# Substitutions in a minibinder against a Bacteroidota protein

The target is a Type I restriction enzyme R protein N-terminal domain-containing protein from Bacteroidota.

Target sequence: MKKLNLPAYDYKLRKQGERFYIFDPVRRKWLLLTPEEWVRQHLLHYLMGQLGYPRGLITTETGLRYNGMQRRSDLLVRDAQGAPYLLAECKAPEVALTEAVFRQVSAYNHIIKAPLLLISNGLQHFCCRFEQEHERWHFLPEIPPVGGVKKLPVGAAFFRYRSFRNGKY

Starting binder sequence: MKTKEEKFDQAFLSLVKFLLKNGKIYFDLDDLKEMKKLAKELLKSNKTAEEFAKEFLSKLGVDFDEEYIKKAEEFYRKFQ

Co-folded model of the target and the binder:
């Protein structure tokens, strides 16, 4: 499988016939090893092992099915009250992360309503926070650790081009 | 396997993420659209890599730093 920009971990693989399977510790099941599943499992272990997200608050693939349509491959983290907290969309490493992907995931998140979005192809990782006051998705410099999401600093430099475009010289 | 637009978007997102982590800029998803439009407008100009980098960073409000200029120049060279 392709080398990712995520920490190595002690993954478990199984071969059955011509196919490889990877162990998902959240579902306690062997899943078909695909490039996308390779990314999801590495991201899952990064969230738990490095960023401290509790396994008991994470679901993979089981709670996000849609009726009769193409299956979504989601990773969902809930807060201590059981509400959606972080929705991660995992792509295979060869899939480009584009602005269109972000808009598709944010549109889907209208249903889920997680305040954090994470989009990853295992090589690049982008995290956005929803700001309710202005109803906007702000990019974060890093994926926040558990309990580490803070508001952006007041008076932080803002994209100057926007101010210029409002007709001021 | 990747389209021309997808390759541009991937490289552009890498540049702005670098600036986000190091350049003390903050932006939302709508700002990203405007920043990309700006980059495309500057790429249509007959500019050197250095001229692109300085103008792009200046319009984003990012102070000139050798590392940021080099990164923007690298992006420009991919799409000139």
């Amino acid at each position: 499988m392709k080398k990712l920009n995520l920490p190595a971990y002690d993954y478990k693989l199984r071969k059955q016939g011509e196919r490889f399977y990877i162990f998902d510790p959240v579902r306690r099941k062997w899943l078909l090893l695909t490039p996308e599943e390779w990314v999801r499992q590495h991201l899952l272990h990064y969230l738990m092992g490095q960023l401290g997200y509790p396994r008991g608050l994470i679901t993979t693939e089981t709670g996000l099915r849609y009726n009769g349509m193409q299956r979504r491959s989601d990773l969902l983290v809930r807060d201590a009250q059981g509400a959606p907290y972080l929705l991660a969309e995992c792509k295979a490493p060869e899939v480009a992360l584009t602005e269109a992907v972000f808009r598709q995931v944010s549109a889907y998140n209208h249903i889920i309503k997680a305040p954090l979005l994470l989009i990853s192809n295992g090589l690049q990782h982008f995290c956005c926070r929803f700001e309710q006051e202005h109803e906007r998705w702000h990019f974060l410099p890093e994926i926040p650790p558990v309990g580490g999401v803070k508001k952006l600093p007041v008076g932080a430099a803002f994209f100057r081009y926007r101010s210029f475009r409002n007709g001021k010289y | 396997m990747k389209t021309k637009e997808e390759k541009f978007d991937q490289a552009f997102l890498s540049l702005v993420k670098f600036l986000l982590k190091n350049g003390k800029i903050y932006f939302d998803l709508d700002d990203l659209k405007e920043m990309k439009k700006l980059a495309k407008e500057l790429l249509k100009s007959n500019k050197t890599a250095e001229e692109f980098a300085k103008e792009f960073l200046s319009k984003l409000g990012v102070d000139f730093d050798e590392e940021y200029i080099k990164k923007a120049e690298e992006f420009y060279r991919k799409f000139q």

All structures and binding outcomes here come from computation, not from experiment.

## Mutant 1

Swapping in p.Glu34Arg + p.Met35Val + p.Lys59Gln is predicted to make the binder far weaker. In the starting design, binder Met35 in helix 2 rests against target Phe159, which the other two residues only graze. The shorter valine may remove useful hydrophobic packing, but the mutant cannot be placed reliably on the target, so its contacts are unknown. The starting design stays.

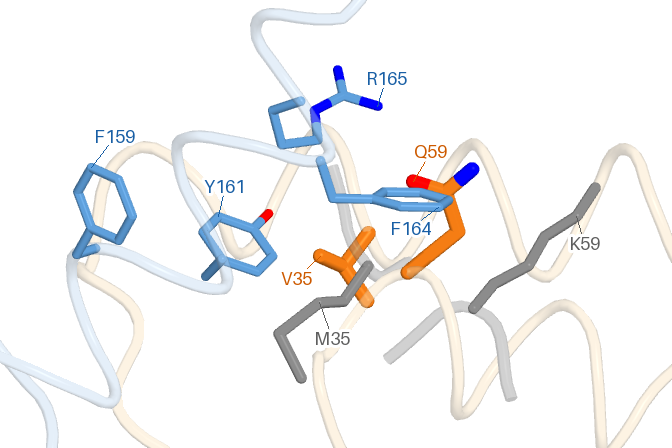
Binder p.Lys59Gln and p.Met35Val near target Phe159 and Tyr161, with old side chains gray, new ones orange and target residues blue. The close-ups each come from a single predicted structure, whose polar contacts are dashed; the text goes by what most predictions agree on, which may be fewer bonds.

## Mutant 2

Within the binder, p.Leu13Met + p.Lys24Gly + p.Tyr26Asn increases predicted affinity. In helix 1, binder Leu13 touches target Thr98, Phe102 and Phe126, whereas the flexible methionine meets Leu97 and Phe126. In the following loop, binder Gly24 gives up a marginal contact, and position 26 trades target Leu152 and Ala156 for Phe158. Elsewhere, a salt bridge to target Glu99 and packing on Pro141 disappear, so the contacts offer no clear reason for the gain. All three substitutions carry forward.

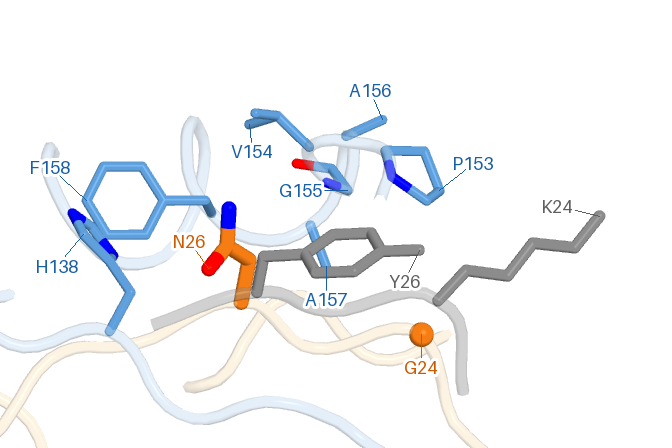
Binder p.Tyr26Asn and p.Lys24Gly beside target His138 and the stretch from Pro153 to Phe158.

## Mutant 3

If p.Lys17Ile + p.Asn26Tyr goes ahead, the best design so far is expected to remain the better binder. Binder Lys17 in helix 1 donates hydrogen bonds to the backbone of target His125 and Pro141. Isoleucine lies against target Phe126 and Phe139 but has no side-chain donor. The restored binder Tyr26 covers target Pro153, Ala157 and Phe158. The added packing may not repay the lost hydrogen bonds, or tyrosine may itself suit this loop less well. Neither is kept.

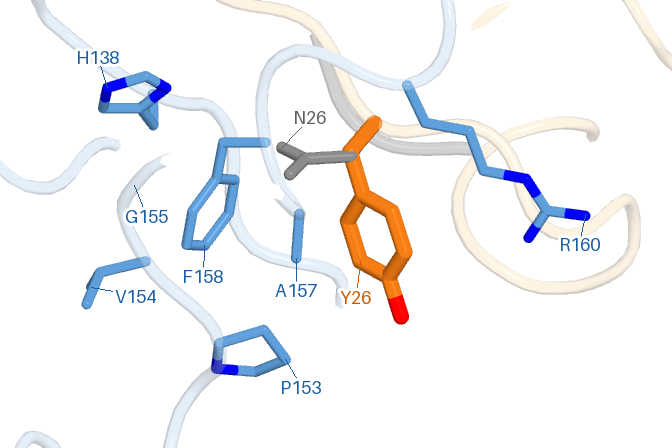
Binder p.Asn26Tyr near target Pro153, Ala157 and Phe158.

## Mutant 4

In the p.Leu20Met + p.Gly24Lys mutant, the modelled interaction is weakened. Binder Met20 in helix 1 meets the same target residues as leucine: Phe139, Leu140 and Pro141. Binder Lys24 only brushes target Ala156 and Ala157, and binder Leu32 loses contact with target Glu99. Branched leucine may fit the hydrophobic patch better, although the similar contacts leave the cause uncertain. Both substitutions are dropped.

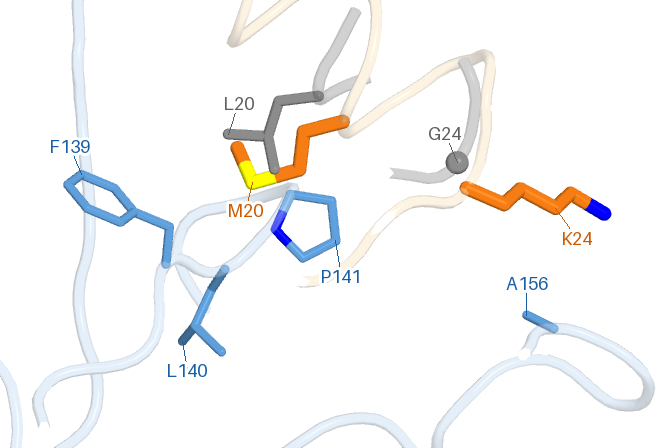
Binder p.Leu20Met and p.Gly24Lys with target Phe139, Leu140, Pro141 and Ala156.

## Mutant 5

Introducing p.Gln10Ile + p.Leu20Gly + p.Asp31Gly gives a weaker predicted binder. Binder Ile10 gains contact with target Ala96, but Gly20 has no side chain to cover the hydrophobic patch, and Gly31 loses a salt bridge to target Arg165. The binder shifts, losing its backbone hydrogen bond to target Phe139 and its salt bridge to Arg136. Both glycines fall in helices, which they may also destabilize. The mutant is set aside.

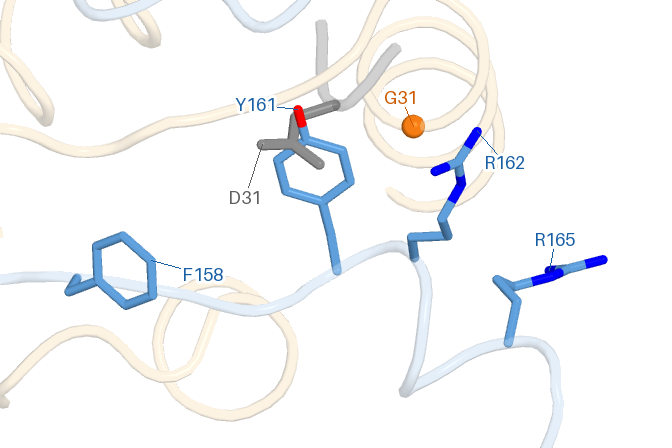
Binder p.Asp31Gly near target Tyr161 and Arg165.

## Mutant 6

The p.Asp9Glu + p.Lys17Gln + p.Asp28Thr change raises the binder's computed affinity. Binder Glu9 still touches target Thr98. Binder Gln17 keeps the packing on target Phe126 and the hydrogen bond to the His125 backbone, though not the one to Pro141. In the loop, binder Thr28 stays against target Arg136 and His138 without aspartate's salt bridge.

Meanwhile, binder Met13 gains target Phe102, and binder Lys36 regains its salt bridge to target Glu99. These indirect gains may explain the result, but no single substitution can take the credit. This becomes the best design so far.

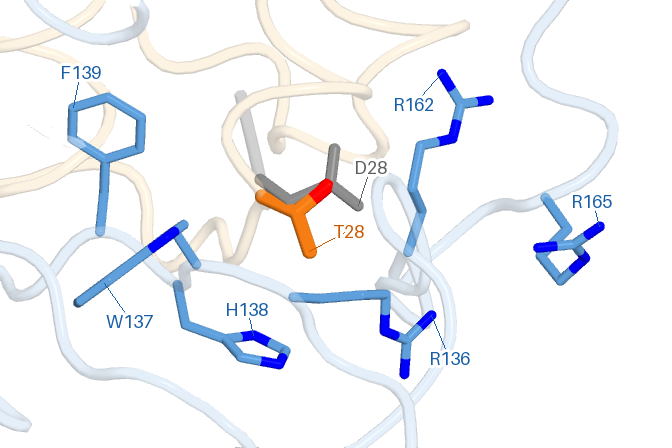
Binder p.Asp28Thr beside target Arg136, Trp137 and His138.

## Mutant 7

With p.Thr28Trp + p.Leu60Val, the mutant is predicted to bind less well than the best design so far. Binder Trp28 spreads across target Glu131, His134 and Arg136 to His138, while binder Val60 in helix 3 meets target Phe159. However, binder Leu29 and Asp30 both lose hold of target Arg103. The bulky ring may gain surface at the expense of more useful neighboring contacts. The pair is discarded.

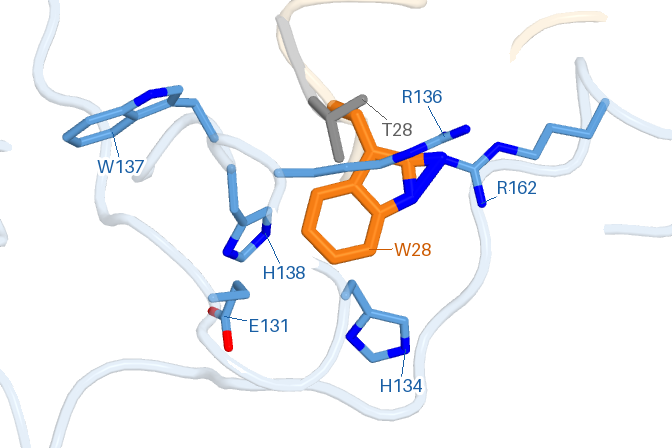
Binder p.Thr28Trp among target Glu131, His134, Arg136, Trp137 and His138.

## Mutant 8

In the p.Lys2Val + p.Leu20Lys + p.Leu60Ile mutant, the predicted interaction is greatly weakened. Near the binder's N terminus, Val2 retains little contact with target Glu94, while binder Ile60 reaches target Phe159. Binder Lys20 hydrogen-bonds to the backbone of target Phe139 in place of packing against that residue. Stripping water from a charge at this nonpolar patch is a plausible cost. None of the three is kept.

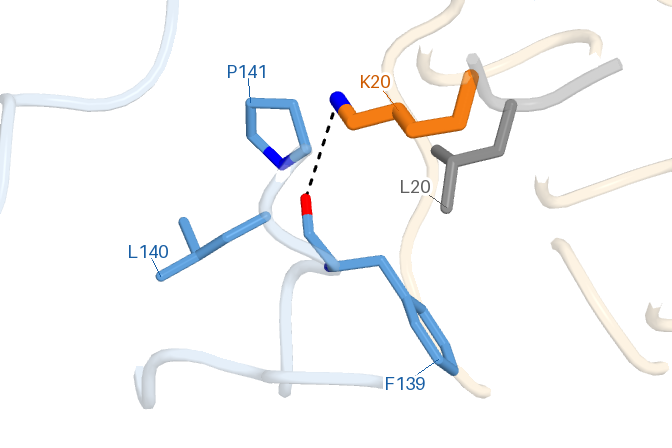
Binder p.Leu20Lys with target Phe139, Leu140 and Pro141.

## Mutant 9

Swapping in p.Met13Leu + p.Leu20Glu + p.Lys44Ser is expected to leave a much weaker binder. No dependable complex emerges, so only the old contacts offer clues. Binder Lys44 has no stable partner on the target, whereas Met13 and Leu20 both cover hydrophobic surface. A carboxylate facing target Phe139, Leu140 and Pro141 is a likely liability, though the other substitutions may contribute. The best design so far stands.

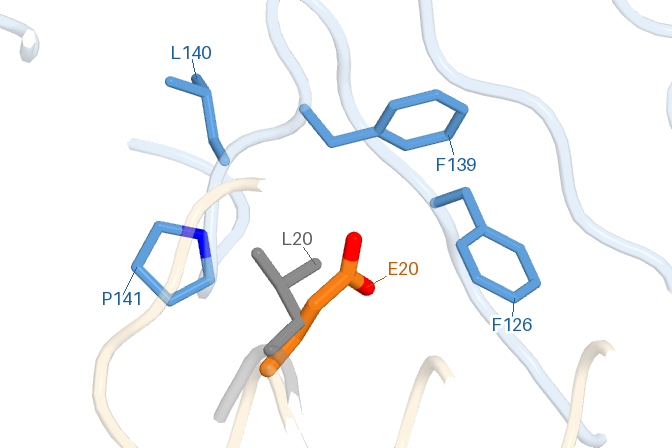
Binder p.Leu20Glu, overlaid on the earlier design's pose, near target Phe126, Phe139, Leu140 and Pro141.

## Mutant 10

Within the binder, p.Leu32Gln + p.Gly61Ile sharply decreases predicted affinity. Binder Leu32 in helix 2 touches target Glu99 and Phe139; glutamine keeps only Phe139, bringing a polar amide to an aromatic surface. Binder Ile61 makes no lasting contact and may strain a loop that glycine leaves flexible. In addition, binder Met13 loses target Phe102, and binder Lys33 approaches the similarly charged target Arg103. Neither substitution carries forward.

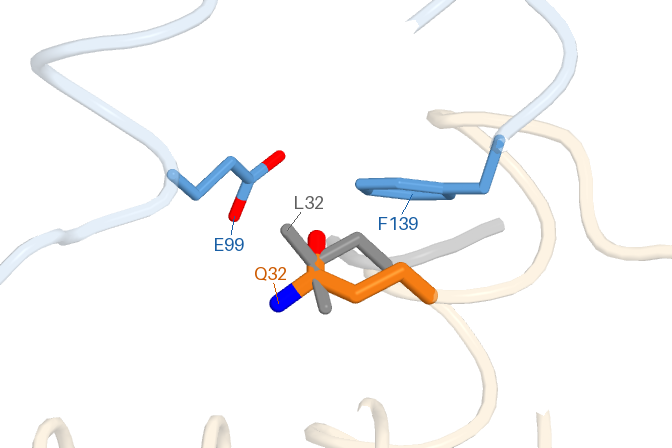
Binder p.Leu32Gln near target Glu99 and Phe139.

## Mutant 11

If p.Lys33Asn + p.Lys36Tyr + p.Ser58Ala is introduced, the best design so far remains by far the better predicted binder. In helix 2, binder Lys33 lies against target Glu99, and binder Lys36 forms a salt bridge with it. Neither replacement holds a target contact, and binder Ala58 loses a faint one with target Arg162. Removing both positive side chains beside the glutamate probably accounts for much of the decline. The mutant is dropped.

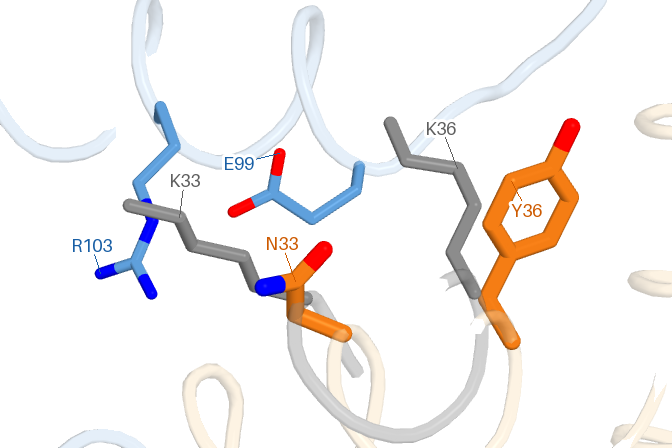
Binder p.Lys33Asn and p.Lys36Tyr near target Glu99 and Arg103.

## Mutant 12

In the p.Glu9Leu + p.Leu29Trp + p.Leu60Lys mutant, the computed interaction is weakened. Binder Leu9 still touches target Thr98, and binder Lys60 has no stable target contact. In helix 2, binder Leu29 sits against target Phe102, Arg103 and Phe139; tryptophan leaves Arg103 and adds packing on Ser106, Leu117, Cys128 and Trp137. The binder moves, and its Leu20 parts from target Leu140 and Pro141. The large ring may fit only by displacing the rest of the interface. Nothing is retained.

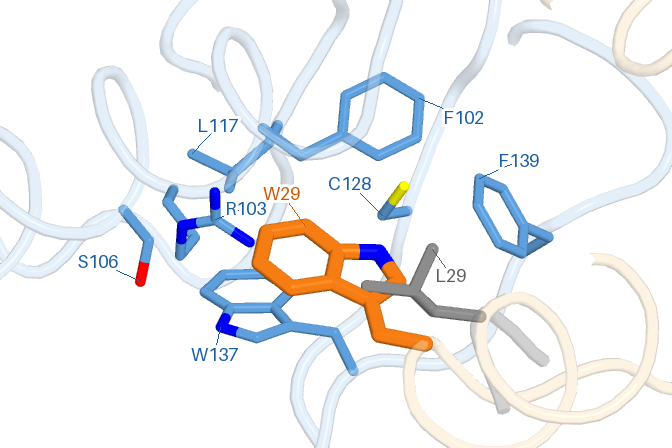
Binder p.Leu29Trp among target Phe102, Ser106, Leu117, Cys128, Trp137 and Phe139.

## Mutant 13

Introducing p.Gln10Ile + p.Ser14Lys + p.Asp30Glu is predicted to weaken the binder. In helix 1, binder Ile10 packs more closely on target Ala96, but binder Lys14 loses serine's hydrogen bond to target Gln124. Binder Glu30 loses the salt bridge to target Arg103 despite keeping its charge, and the binder shifts. Side-chain length may therefore matter as well as charge. These substitutions are left behind.

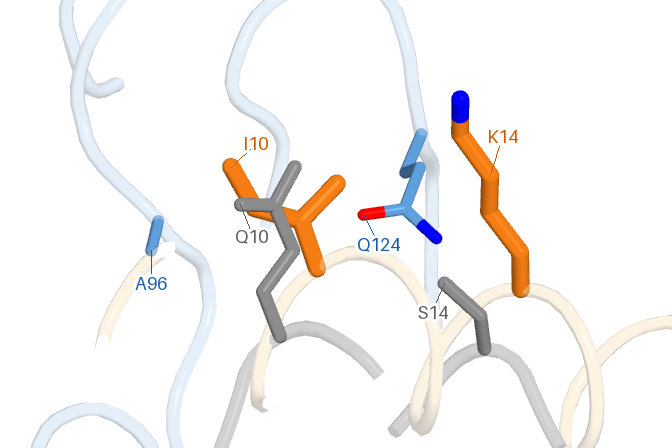
Binder p.Gln10Ile and p.Ser14Lys beside target Ala96 and Gln124.

## Mutant 14

The p.Met13Ile + p.Thr28Leu + p.Phe64Asp change greatly lowers modelled affinity. Binder Ile13 and Leu28 keep their predecessors' target partners, yet the binder shifts and its Leu29 trades packing on target Arg103 for Trp137. Binder Phe64, in a loop, only skims target Gly167, so aspartate might instead disturb the binder's own packing. The contacts alone do not explain so large a loss. The mutant is discarded.

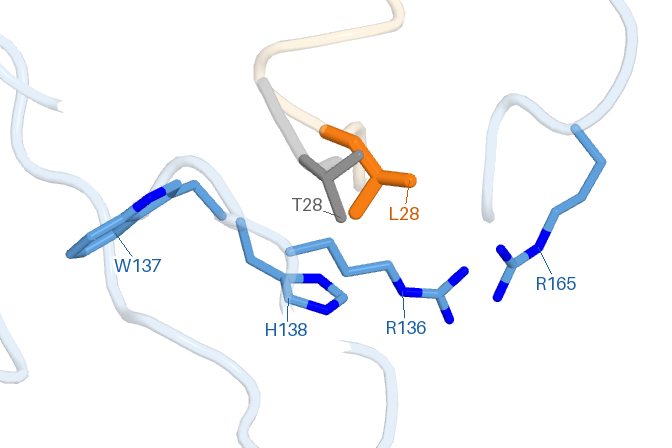
Binder p.Thr28Leu near target Arg136, Trp137 and His138.

## Mutant 15

With p.Ile25Leu + p.Glu67Lys, the mutant is predicted to outperform the best design so far as a binder. Neither binder position, 25 in a loop or 67 in helix 4, holds a stable target contact before or after. Binder Glu9 gains a hydrogen bond to the backbone of target Glu99, while binder Lys33 loses its packing there. An indirect effect on the binder's shape or charge is possible, but the contacts do not settle it. Both substitutions carry forward.

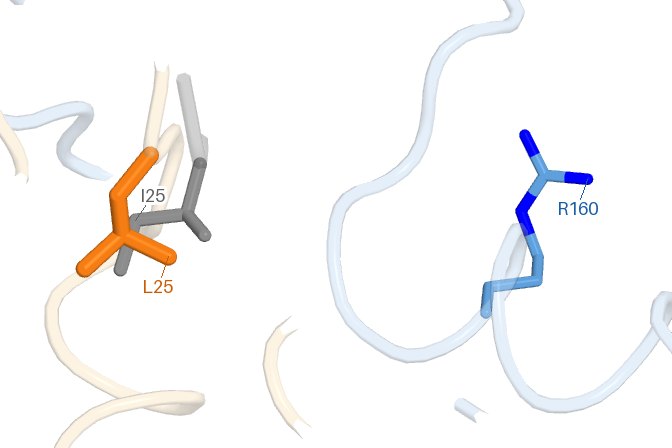
Binder p.Ile25Leu with target Arg160.

## Mutant 16

In the p.Lys2Met + p.Ser14Ala + p.Glu41Lys mutant, the predicted interaction is roughly preserved. Binder position 2 moves from target Glu94 to Ala96, and binder position 41 remains without a stable contact. Binder Ala14 loses the hydrogen bond to target Gln124, but binder Gln10 gains a backbone-mediated one to the same residue, and binder Glu6 meets target Ala96. The gains and losses may cancel. The best design so far is retained.

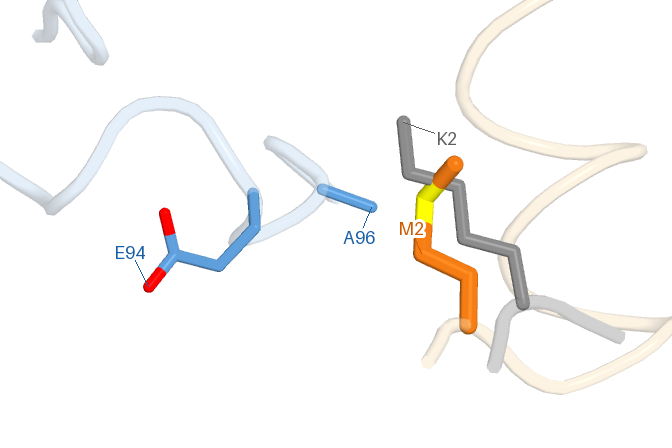
Binder p.Lys2Met near target Glu94 and Ala96.

## Mutant 17

Swapping in p.Glu9Thr + p.Phe27Met + p.Leu32Val leaves a weaker predicted binder. The shorter binder Thr9 loses the hydrogen bond to the backbone of target Glu99. Binder Met27 and Val32 keep their partners, including target Phe139, but may cover them less fully. Binder Leu20 also loses target Leu140 and Pro141, and binder Lys21 leaves that proline too. The substitutions are not adopted.

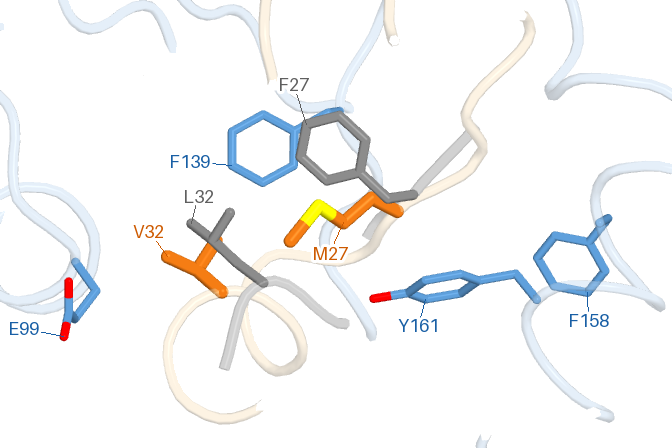
Binder p.Phe27Met and p.Leu32Val near target Glu99 and Phe139.

## The final design

Mutant 15 is the best design overall and is predicted to bind far better than the starting design. It carries p.Asp9Glu + p.Leu13Met + p.Lys17Gln + p.Lys24Gly + p.Ile25Leu + p.Tyr26Asn + p.Asp28Thr + p.Glu67Lys.

Final binder sequence: MKTKEEKFEQAFMSLVQFLLKNGGLNFTLDDLKEMKKLAKELLKSNKTAEEFAKEFLSKLGVDFDEKYIKKAEEFYRKFQ

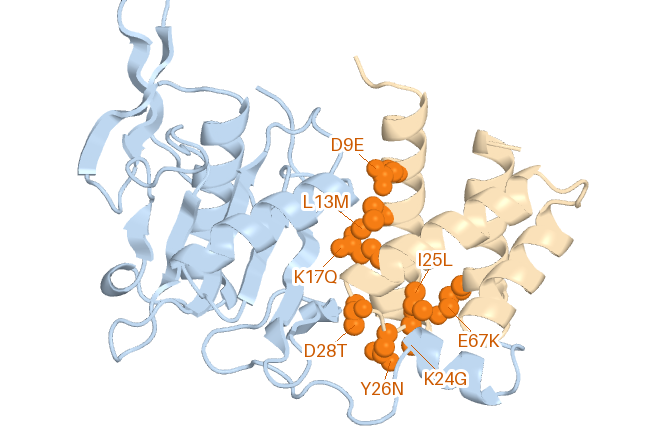
The final complex, with the target pale blue, the binder pale orange and side chains that differ from the start as orange spheres.

## What this target wants from a binder

Because every mutant combines substitutions, preferences at single positions are inferences. The predictions favor a hydrophobic center: binder Met13 against target Phe102 and Phe126, and binder Leu20, Phe27, Leu29 and Leu32 around target Phe139. Binder Phe27 and Leu29 also pair their backbones with a target strand, at Phe139 and Trp137 respectively.

Around this center, the favored binder has Glu9 and Gln17 hydrogen-bonding to the target backbone, a compact Thr28 beside target Arg136 and His138, and Asp30 and Lys36 opposite the complementary charges of target Arg103 and Glu99. The hydrogen bond from binder Ser14 appears replaceable.

The predictions argue against charge or glycine at binder position 20, a polar or smaller residue at 32, bulky replacements at 28 and 29, and removal of both lysines at 33 and 36. They favor side chains that fit while leaving neighboring contacts intact over larger ones that simply touch more of the target.